The target was an ATP-binding protein from Promicromonosporaceae.

Target sequence: MTAVPDEPLLVLVGGVPGAGKSTLLARVADDHPGARVLDPDPYRRRLAALLPGVPYRFCRPVVHTRHAVTTLGAVLRGPAASPEGVILVHDPATRPGRREALARLARSCGWRPVLVVVDVPRQAALDGQSERGRVVRPRSFARHWERWAAQRSELAAAATRRRPLGSWAEVHVVDRTTALPAVRGLLGRRSGDLRGAAVGPDGGARFVRGQGPGRGHEPVRACSRTASATASATRWSNTPGMM

Starting binder: QDDSLDDLLDDFDEAFDDALDDPWDALARAIDSGNPRSILSAFIDLFRSMISAMLAFLAHAAHNDDDDDDDQ

Predicted structure:
Amino acid sequence: MTAVPDEPLLVLVGGVPGAGKSTLLARVADDHPGARVLDPDPYRRRLAALLPGVPYRFCRPVVHTRHAVTTLGAVLRGPAASPEGVILVHDPATRPGRREALARLARSCGWRPVLVVVDVPRQAALDGQSERGRVVRPRSFARHWERWAAQRSELAAAATRRRPLGSWAEVHVVDRTTALPAVRGLLGRRSGDLRGAAVGPDGGARFVRGQGPGRGHEPVRACSRTASATASATRWSNTPGMM
Amino acid sequence: QDDSLDDLLDDFDEAFDDALDDPWDALARAIDSGNPRSILSAFIDLFRSMISAMLAFLAHAAHNDDDDDDDQ
């Protein structure tokens, strides 16, 4: 069955803190500037830069709540409000009931929900937190890890059988090396929606990508645009001072 | 230690998500019902719960800072 190239996707990128979710999402944003990436980490860094004298314990509730509200709003607007029909959401996704409710909501709003969980050894996740400078308290990490460990076999079995799980149309359990190829594969099956962007392998139809919102395009592009915002977020992720 | 307040502030993400379990369940049930008024009410309650949880933890954090002033 050829993929329906215009299937709108909601991709929930899960995994315990430190698994590599933000790194994966930053690389996806580089590869697919039309995809909307919802990750609290760039917002956290922007808020910290705006409020340098404020201890993070006062910023954390704002960052977490904003991410939850933004995610809910993006899902509710549905694919018709998204020019590329793709959103990717950063969420540890270790609460199975909450995860299933989100998938059901996404389907009701016209999305095809796909779960991608980045699975790493416990120590690798702990090392990843230190490398990024975002260290979750040991008790909070342990709760995430315990919930993940309790589900690990079931999620891996669903991914191996390549079958839906509850309301999730696809489940992928990946590691840090297979994560980006897996997401590229998902988005490549939708390449019909990106045909204009891929017409000239090295030149032809670039403006199509840049003008998706076309007349909507804008100069706006202006502002542009979602693509522009995605690129900006990507640069933050690639800044040498960032961990 | 029973004073888990400091732990709660350090674990805000977990406490926030715990507070939202019931509103999310109510939304899922409202979607199953197909009743537009129930669905709208459940969305409003979910948004309100998100904001209320955030404000409660911020107020709690501010109150604990004020406790140090009693020792002047």
């Amino acid at each position: 069955m050829t993929a329906v190239p215009d299937e709108p996707l909601l991709v929930l990128v899960g995994g315990v803190p430190g698994a590599g979710k933000s790194t994966l999402l930053a690389r996806v944003a580089d590869d697919h500037p039309g995809a909307r990436v919802l990750d609290p980490d760039p917002y956290r860094r922007r808020l910290a830069a705006l409020l340098p004298g404020v201890p993070y314990r006062f910023c954390r509730p704002v960052v977490h709540t904003r991410h939850a509200v933004t995610t809910l709003g993006a899902v509710l607007r549905g694919p018709a409000a998204s020019p590329e029909g793709v959103i990717l959401v950063h969420d540890p996704a270790t609460r199975p009931g909450r995860r299933e409710a989100l998938a059901r909501l996404a389907r009701s709003c016209g999305w095809r929900p796909v779960l991608v969980v980045v699975d790493v050894p416990r120590q690798a996740a702990l090392d990843g937190q230190s490398e990024r400078g975002r260290v979750v308290r040991p008790r909070s990490f342990a709760r995430h890890w315990e919930r993940w460990a309790a589900q690990r076999s079931e999620l891996a079995a669903a991914a191996t059988r390549r079958r839906p799980l509850g309301s999730w149309a696809e489940v992928h359990v990946v590691d840090r090396t297979t994560a980006l190829p897996a997401v590229r594969g998902l988005l490549g099956r939708r390449s019909g929606d990106l045909r204009g962007a891929a017409v000239g392998p090295d030149g032809g139809a670039r403006f199509v990508r840049g003008q998706g919102p076309g007349r909507g395009h804008e100069p706006v592009r202006a502002c542009s645009r979602t693509a522009s915002a995605t690129a900006s977020a990507t640069r933050w992720s690639n800044t040498p001072g960032m961990m | 230690q029973d004073d888990s307040l400091d732990d709660l502030l350090d674990d805000f993400d977990e406490a926030f998500d715990d507070a939202l379990d019931d509103p999310w369940d109510a939304l899922a049930r409202a979607i199953d019902s197909g009743n537009p008024r129930s669905i709208l009410s459940a969305f409003i309650d979910l948004f309100r719960s998100m904001i209320s949880a955030m404000l409660a933890f911020l107020a709690h954090a501010a109150h604990n800072d004020d406790d140090d002033d009693d020792d002047q």

All structures here were computer models, and every effect on binding was a prediction made by scoring them, not a measurement.

The first mutant changed binder leucine 46 to tyrosine and scored below the starting sequence. Leu46, on the second helix, had rested against target Leu72, and with tyrosine the binder could not be placed reliably. The larger, more polar ring probably fitted poorly against that hydrophobic surface.

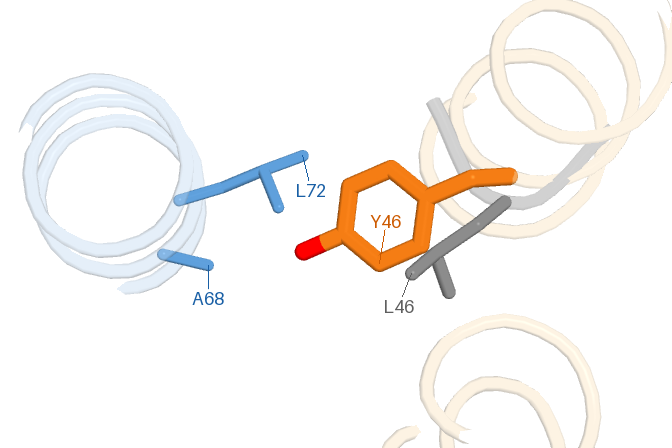
Leucine 46 to tyrosine near target Ala68 and Leu72, with the old side chain gray, the new one orange and target residues blue. The close-ups each come from a single predicted structure, whose polar contacts are dashed; the text follows the consensus of the predictions, so the two can differ.

Changing glutamate 14 to glutamine, on the first helix, left the score about level with the parent sequence. The neutral amide still lay against target Arg143 but lost the salt bridges to Arg95 and Arg147. New contacts from binder Ala28 and Ile31 to target Arg104 may have compensated.

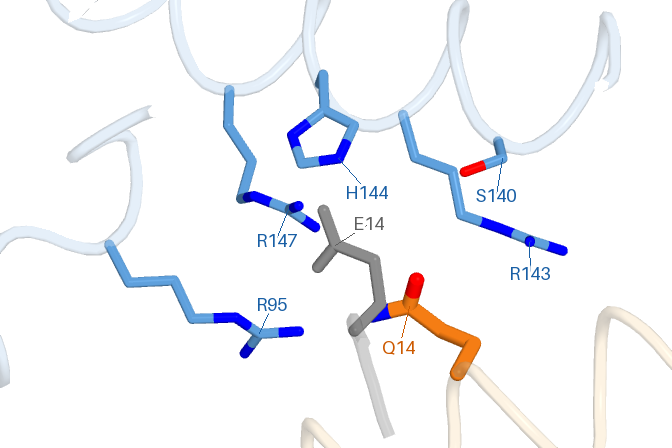
Glutamate 14 to glutamine among target Arg95, Arg143 and Arg147.

A mutant combining phenylalanine 16 to leucine, aspartate 18 to glycine and aspartate 32 to asparagine scored far below the parent sequence. The ring had covered target His64, Thr65 and Ala68, while the aspartates had paired with Arg95 and Arg104, respectively. No dependable binding arrangement emerged, and the effects of a smaller side chain, lost charges and a flexible glycine could not be separated.

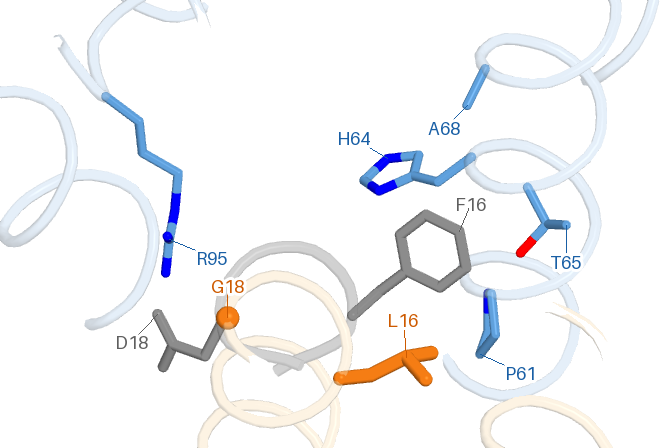
Phenylalanine 16 to leucine and aspartate 18 to glycine, with target His64, Thr65, Ala68 and Arg95.

With leucine 58 changed to valine, the binder scored much like the parent sequence. The shorter side chain, on the second helix, no longer reached target Phe58 and Pro61. The binder shifted and picked up contacts with target Arg60 and Arg104, perhaps offsetting the loss.

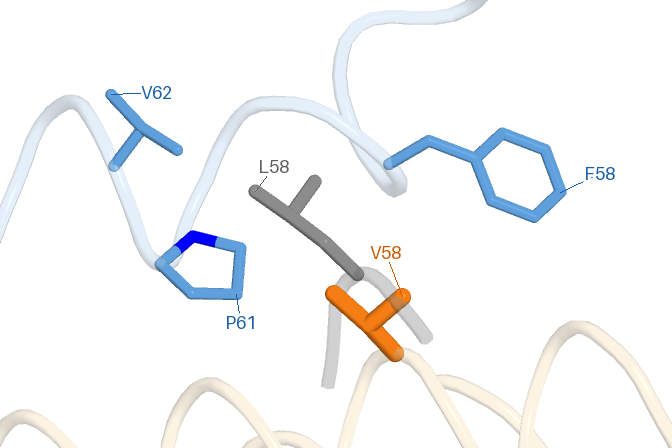
Leucine 58 to valine beside target Phe58, Pro61 and Val62.

Aspartate 17 to arginine, leucine 20 to phenylalanine and leucine 27 to methionine together scored far below the parent sequence. Binder Asp17 had formed a salt bridge with target Arg98, which Leu20 only grazed, and Leu27 had leaned on target Leu105. The mutant's placement was uncertain. Repulsion between arginines was a plausible cause, though it was not tested alone.

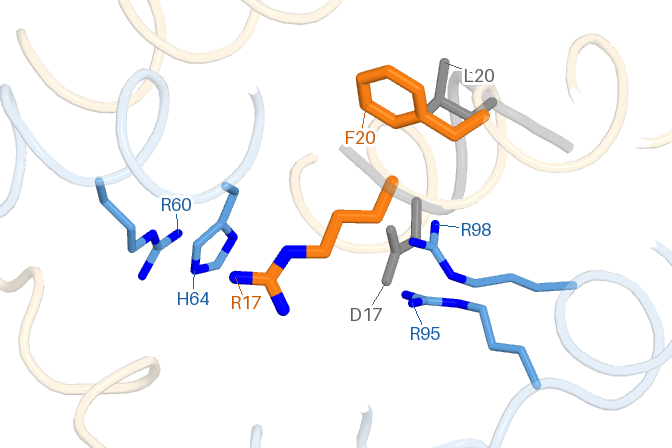
Aspartate 17 to arginine and leucine 20 to phenylalanine, with target His64, Arg95 and Arg98.

The next mutant carried aspartate 17 to valine, aspartate 18 to proline and leucine 27 to glycine, and it scored far below the parent sequence. It removed acids facing target Arg98 and Arg95 and a hydrophobic partner of Leu105, and gave no trustworthy model of the complex. Proline and glycine may also have destabilized the first helix.

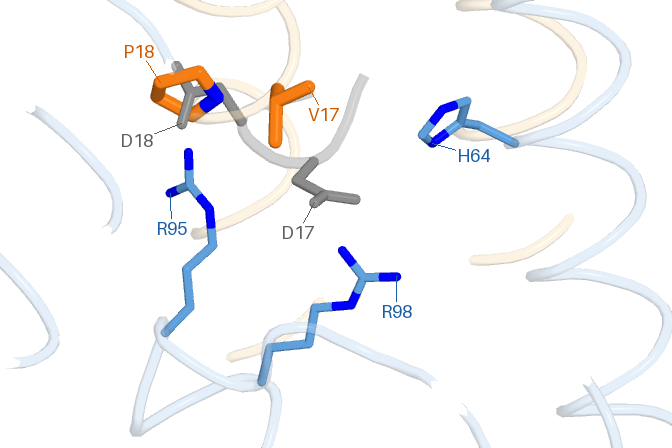
Aspartate 17 to valine and aspartate 18 to proline, with target His64, Arg95 and Arg98.

Aspartate 13 to alanine scored far above the parent sequence and was carried forward. The aspartate had sat against target His64, whereas alanine only brushed Arg60. Binder Asp11 gained a salt bridge to target Arg139 and binder Ala28 engaged target Arg104, while binder Phe12 lost contacts. These exchanges did not readily explain so large a gain. Alanine may have steadied the helix or avoided the cost of burying an unpaired charge.

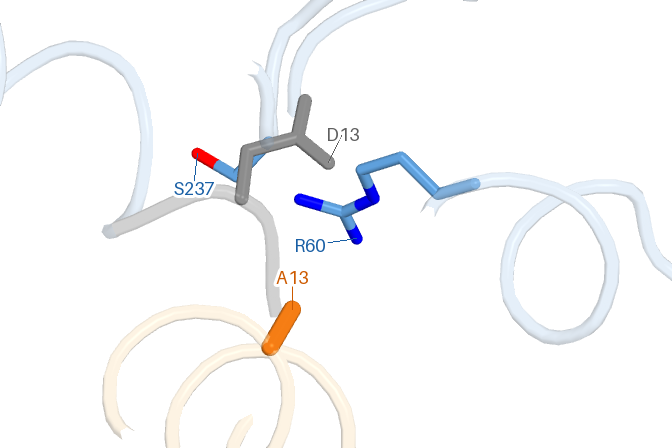
Aspartate 13 to alanine near target Arg60 and Ser237, with the earlier binder superimposed on the new pose.

Changing aspartate 7 to alanine, aspartate 11 to tyrosine and arginine 29 to valine made little difference to the score. The aspartates' salt bridges to target Arg137, Arg139 and Arg143 disappeared, and position 29 stayed at the fringe of target Arg104. Those bridges seemed dispensable, at least in this combination.

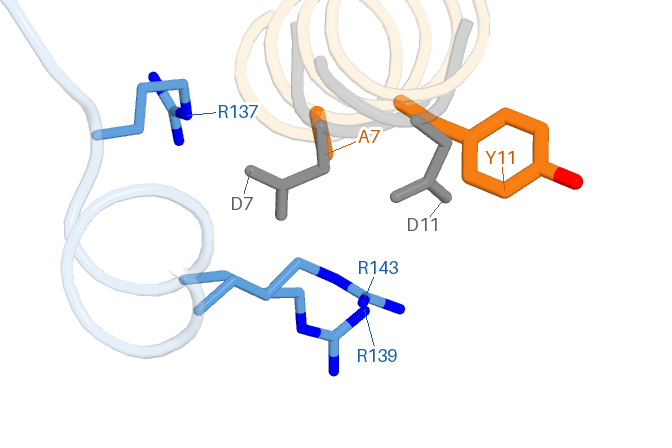
Aspartate 7 to alanine and aspartate 11 to tyrosine, with target Arg137, Arg139 and Arg143.

The alanine 28 to glycine mutant scored above the parent sequence and replaced it. Alanine had pressed against target Ala101 and Arg104, while glycine retained only the backbone hydrogen bond to Arg104. Removing the methyl group may have eased a tight approach between the helices, although the contacts alone did not show why it helped.

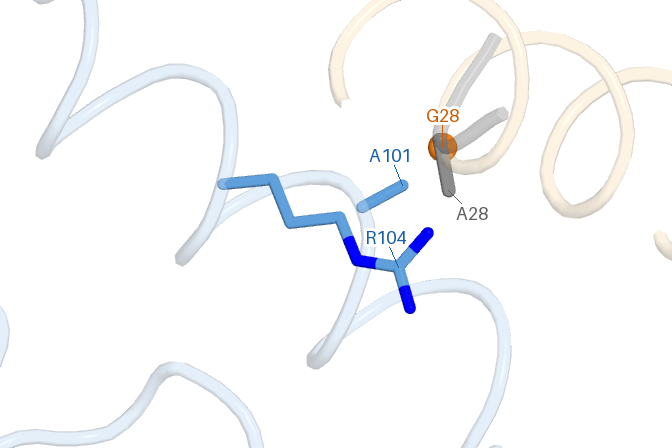
Alanine 28 to glycine opposite target Ala101 and Arg104.

Leucine 5 to tyrosine scored on a par with the parent sequence. Neither side chain, near the start of the first helix, made lasting contact with the target, which probably explained the indifference.

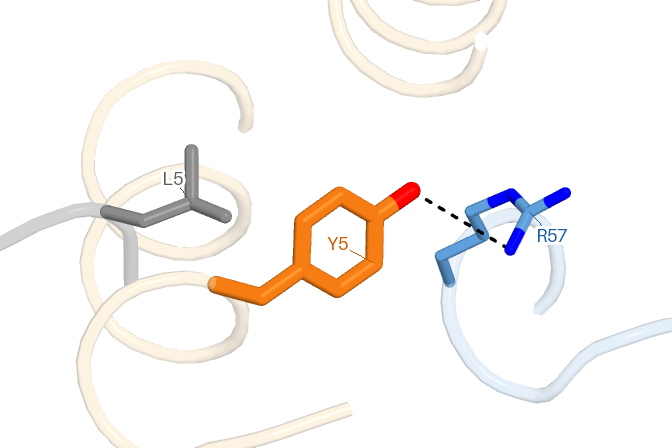
Leucine 5 to tyrosine, with target Arg57.

Combining aspartate 11 to glutamine, aspartate 17 to tryptophan and phenylalanine 47 to proline put the score far below that of the parent sequence. Asp11 had paired with target Arg139 and Arg143, Asp17 had hydrogen-bonded to target His64 and Arg98, and Phe47 had skimmed target Val69 and Leu72. The mutant found no well-defined position. A bulky ring at a polar site or a proline within the second helix could have been responsible.

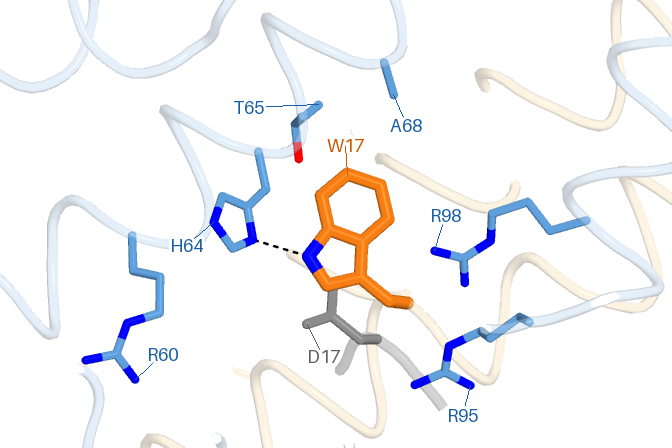
Aspartate 17 to tryptophan among target His64, Arg95 and Arg98.

When aspartate 68 was changed to leucine, the score hardly moved. The aspartate, at the far end of the second helix, had made only glancing contact with target Arg57, and leucine found no steady partner, so there was apparently little to lose.

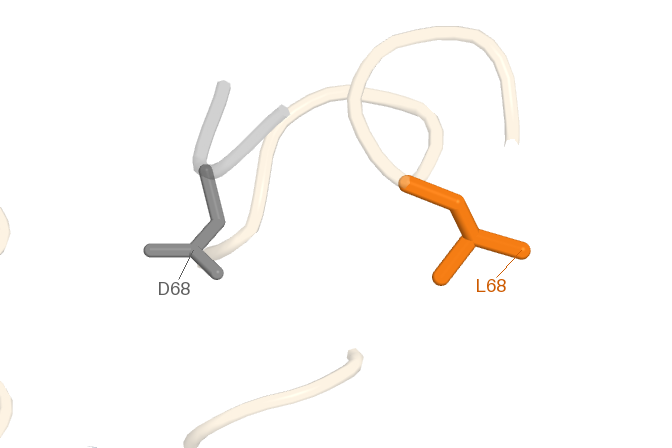
Aspartate 68 to leucine, with the earlier binder superimposed on the new pose and no target residue near enough to draw.

A mutant with aspartate 17 to glutamate, leucine 40 to arginine and leucine 58 to tyrosine scored above the parent sequence, and all three changes were kept. Glu17 preserved the hydrogen bonds to target His64 and Arg98 and added a salt bridge to Arg98, plausibly through its longer reach. Binder Leu58 had by then lost steady contact, but tyrosine lay against target Phe58 and Val62 and hydrogen-bonded to the Phe58 backbone. Position 40 had no lasting partner in either form, so the other two were the likelier contributors, though neither was isolated.

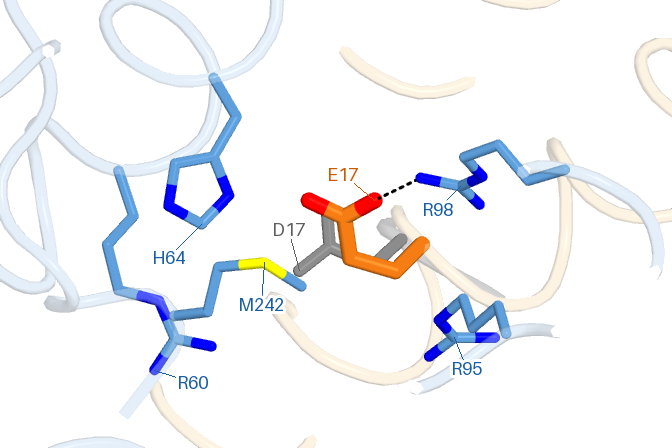
Aspartate 17 to glutamate among target Arg60, His64, Arg95 and Arg98.

Glutamate 14 to aspartate, methionine 54 to leucine and alanine 61 to valine together scored about the same as the parent sequence. The shorter acid exchanged salt bridges to target Arg60, Arg95 and Arg147 for a pairing with Arg143. Leu54 reached target Pro61 and Val62 as well as Thr65, and Val61 settled against target Phe58. The extra hydrophobic contact brought no net gain.

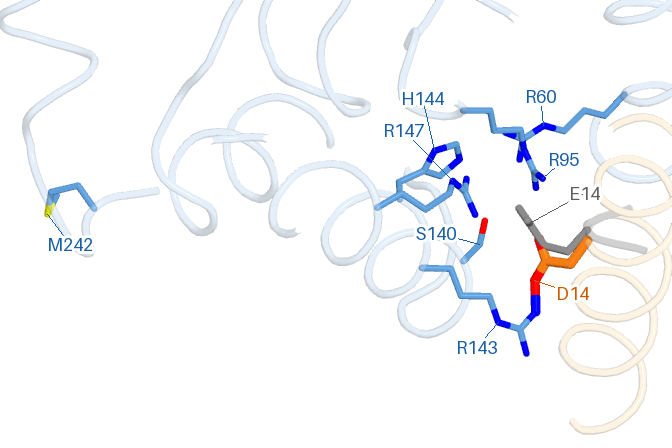
Glutamate 14 to aspartate among target Arg60, Arg95, Arg143 and Arg147.

Changing phenylalanine 16 to methionine took the score below that of the parent sequence. The ring had rested on target Pro61, while methionine held no consistent contact. A flat, rigid aromatic face probably suited the proline better than a flexible chain did.

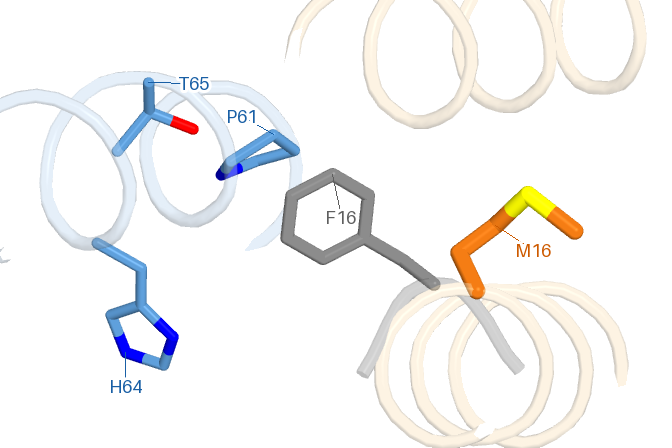
Phenylalanine 16 to methionine beside target Pro61, His64 and Thr65.

The aspartate 6 to tyrosine mutant scored roughly even with the parent sequence. Tyrosine gave up the salt bridges to target Arg57 and Arg137 but still lay against both and reached Pro55. Binder Asp10 switched its salt bridge from target Arg137 to Arg57. Broader surface contact seemed to balance the lost charge.

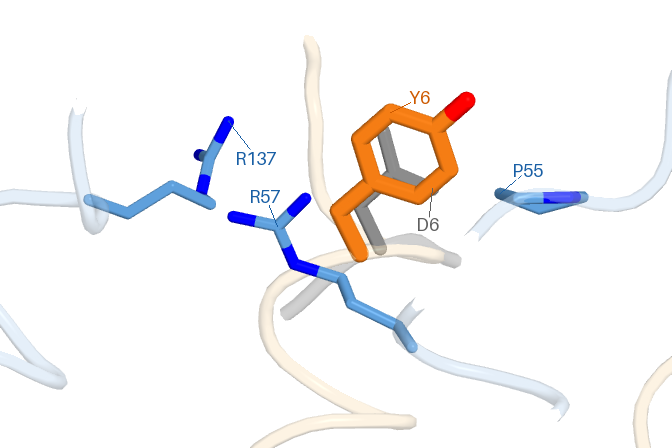
Aspartate 6 to tyrosine beside target Pro55, Arg57 and Arg137.

Methionine 54 to leucine and alanine 61 to valine, this time with aspartate 66 to lysine, scored level with the parent sequence. Leu54 again added contacts with target Pro61 and Val62, and Val61 met target Phe58, while position 66 had no steady partner before or after. Even with binder Glu14 intact, the added packing offered no evident benefit.

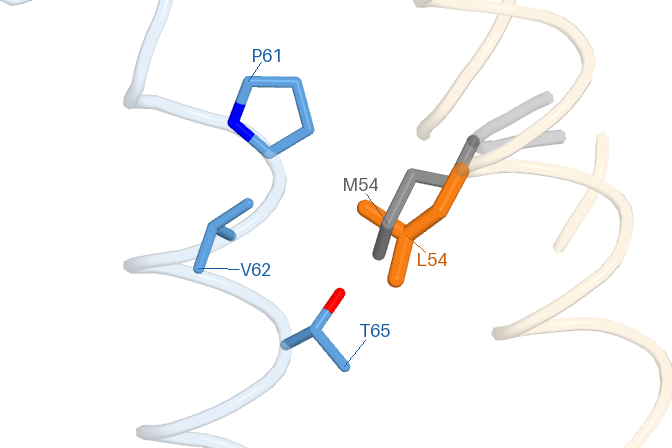
Methionine 54 to leucine beside target Pro61, Val62 and Thr65.

The best design overall carried aspartate 13 to alanine, aspartate 17 to glutamate, alanine 28 to glycine, leucine 40 to arginine and leucine 58 to tyrosine. It scored far above the starting binder, and its interface was predicted with confidence.

Final binder: QDDSLDDLLDDFAEAFEDALDDPWDALGRAIDSGNPRSIRSAFIDLFRSMISAMLAFYAHAAHNDDDDDDDQ

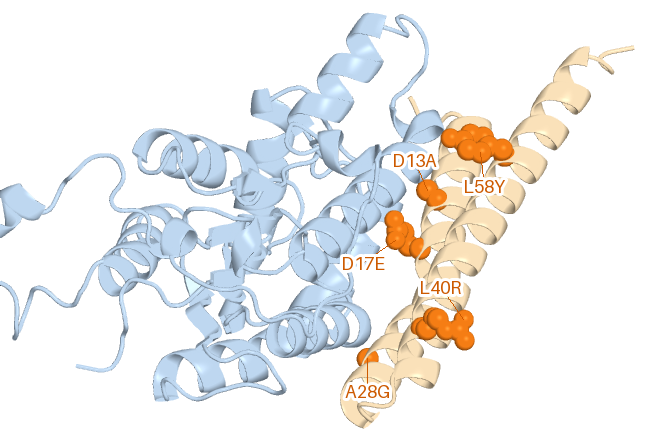
The final complex, with the target pale blue, the binder pale orange and side chains that differ from the start shown as orange spheres.

For this target, the predictions favored an acidic first helix facing the arginine-rich surface. Binder Glu14, Glu17, Asp18 and Asp21 paired with the cluster of target Arg60, Arg95, Arg98 and Arg147, while binder Asp6, Asp7, Asp10 and Asp11 met target Arg57, Arg137 and Arg139. Not every acid was needed, since neutral residues at 6, 7, 11 and 14 were tolerated. The clearest predicted gains came from smaller residues, alanine at 13 and glycine at 28.

The models also favored hydrophobic cover beside these charges. Binder Phe16, Phe57 and Tyr58 brought aromatic rings to the patch of target Phe58, Pro61 and Val62, with the tyrosine adding a hydrogen bond. Binder Met50 and Met54 covered target Thr65, and binder Trp24, Ile31, Phe43 and Phe47 lay over the surface around target Leu72, Leu76 and Leu105.

The predictions argued against tyrosine at 46 and methionine at 16. Less certainly, because these changes came only in combinations, they argued against removing the acids at 17 and 18 or putting proline into either helix.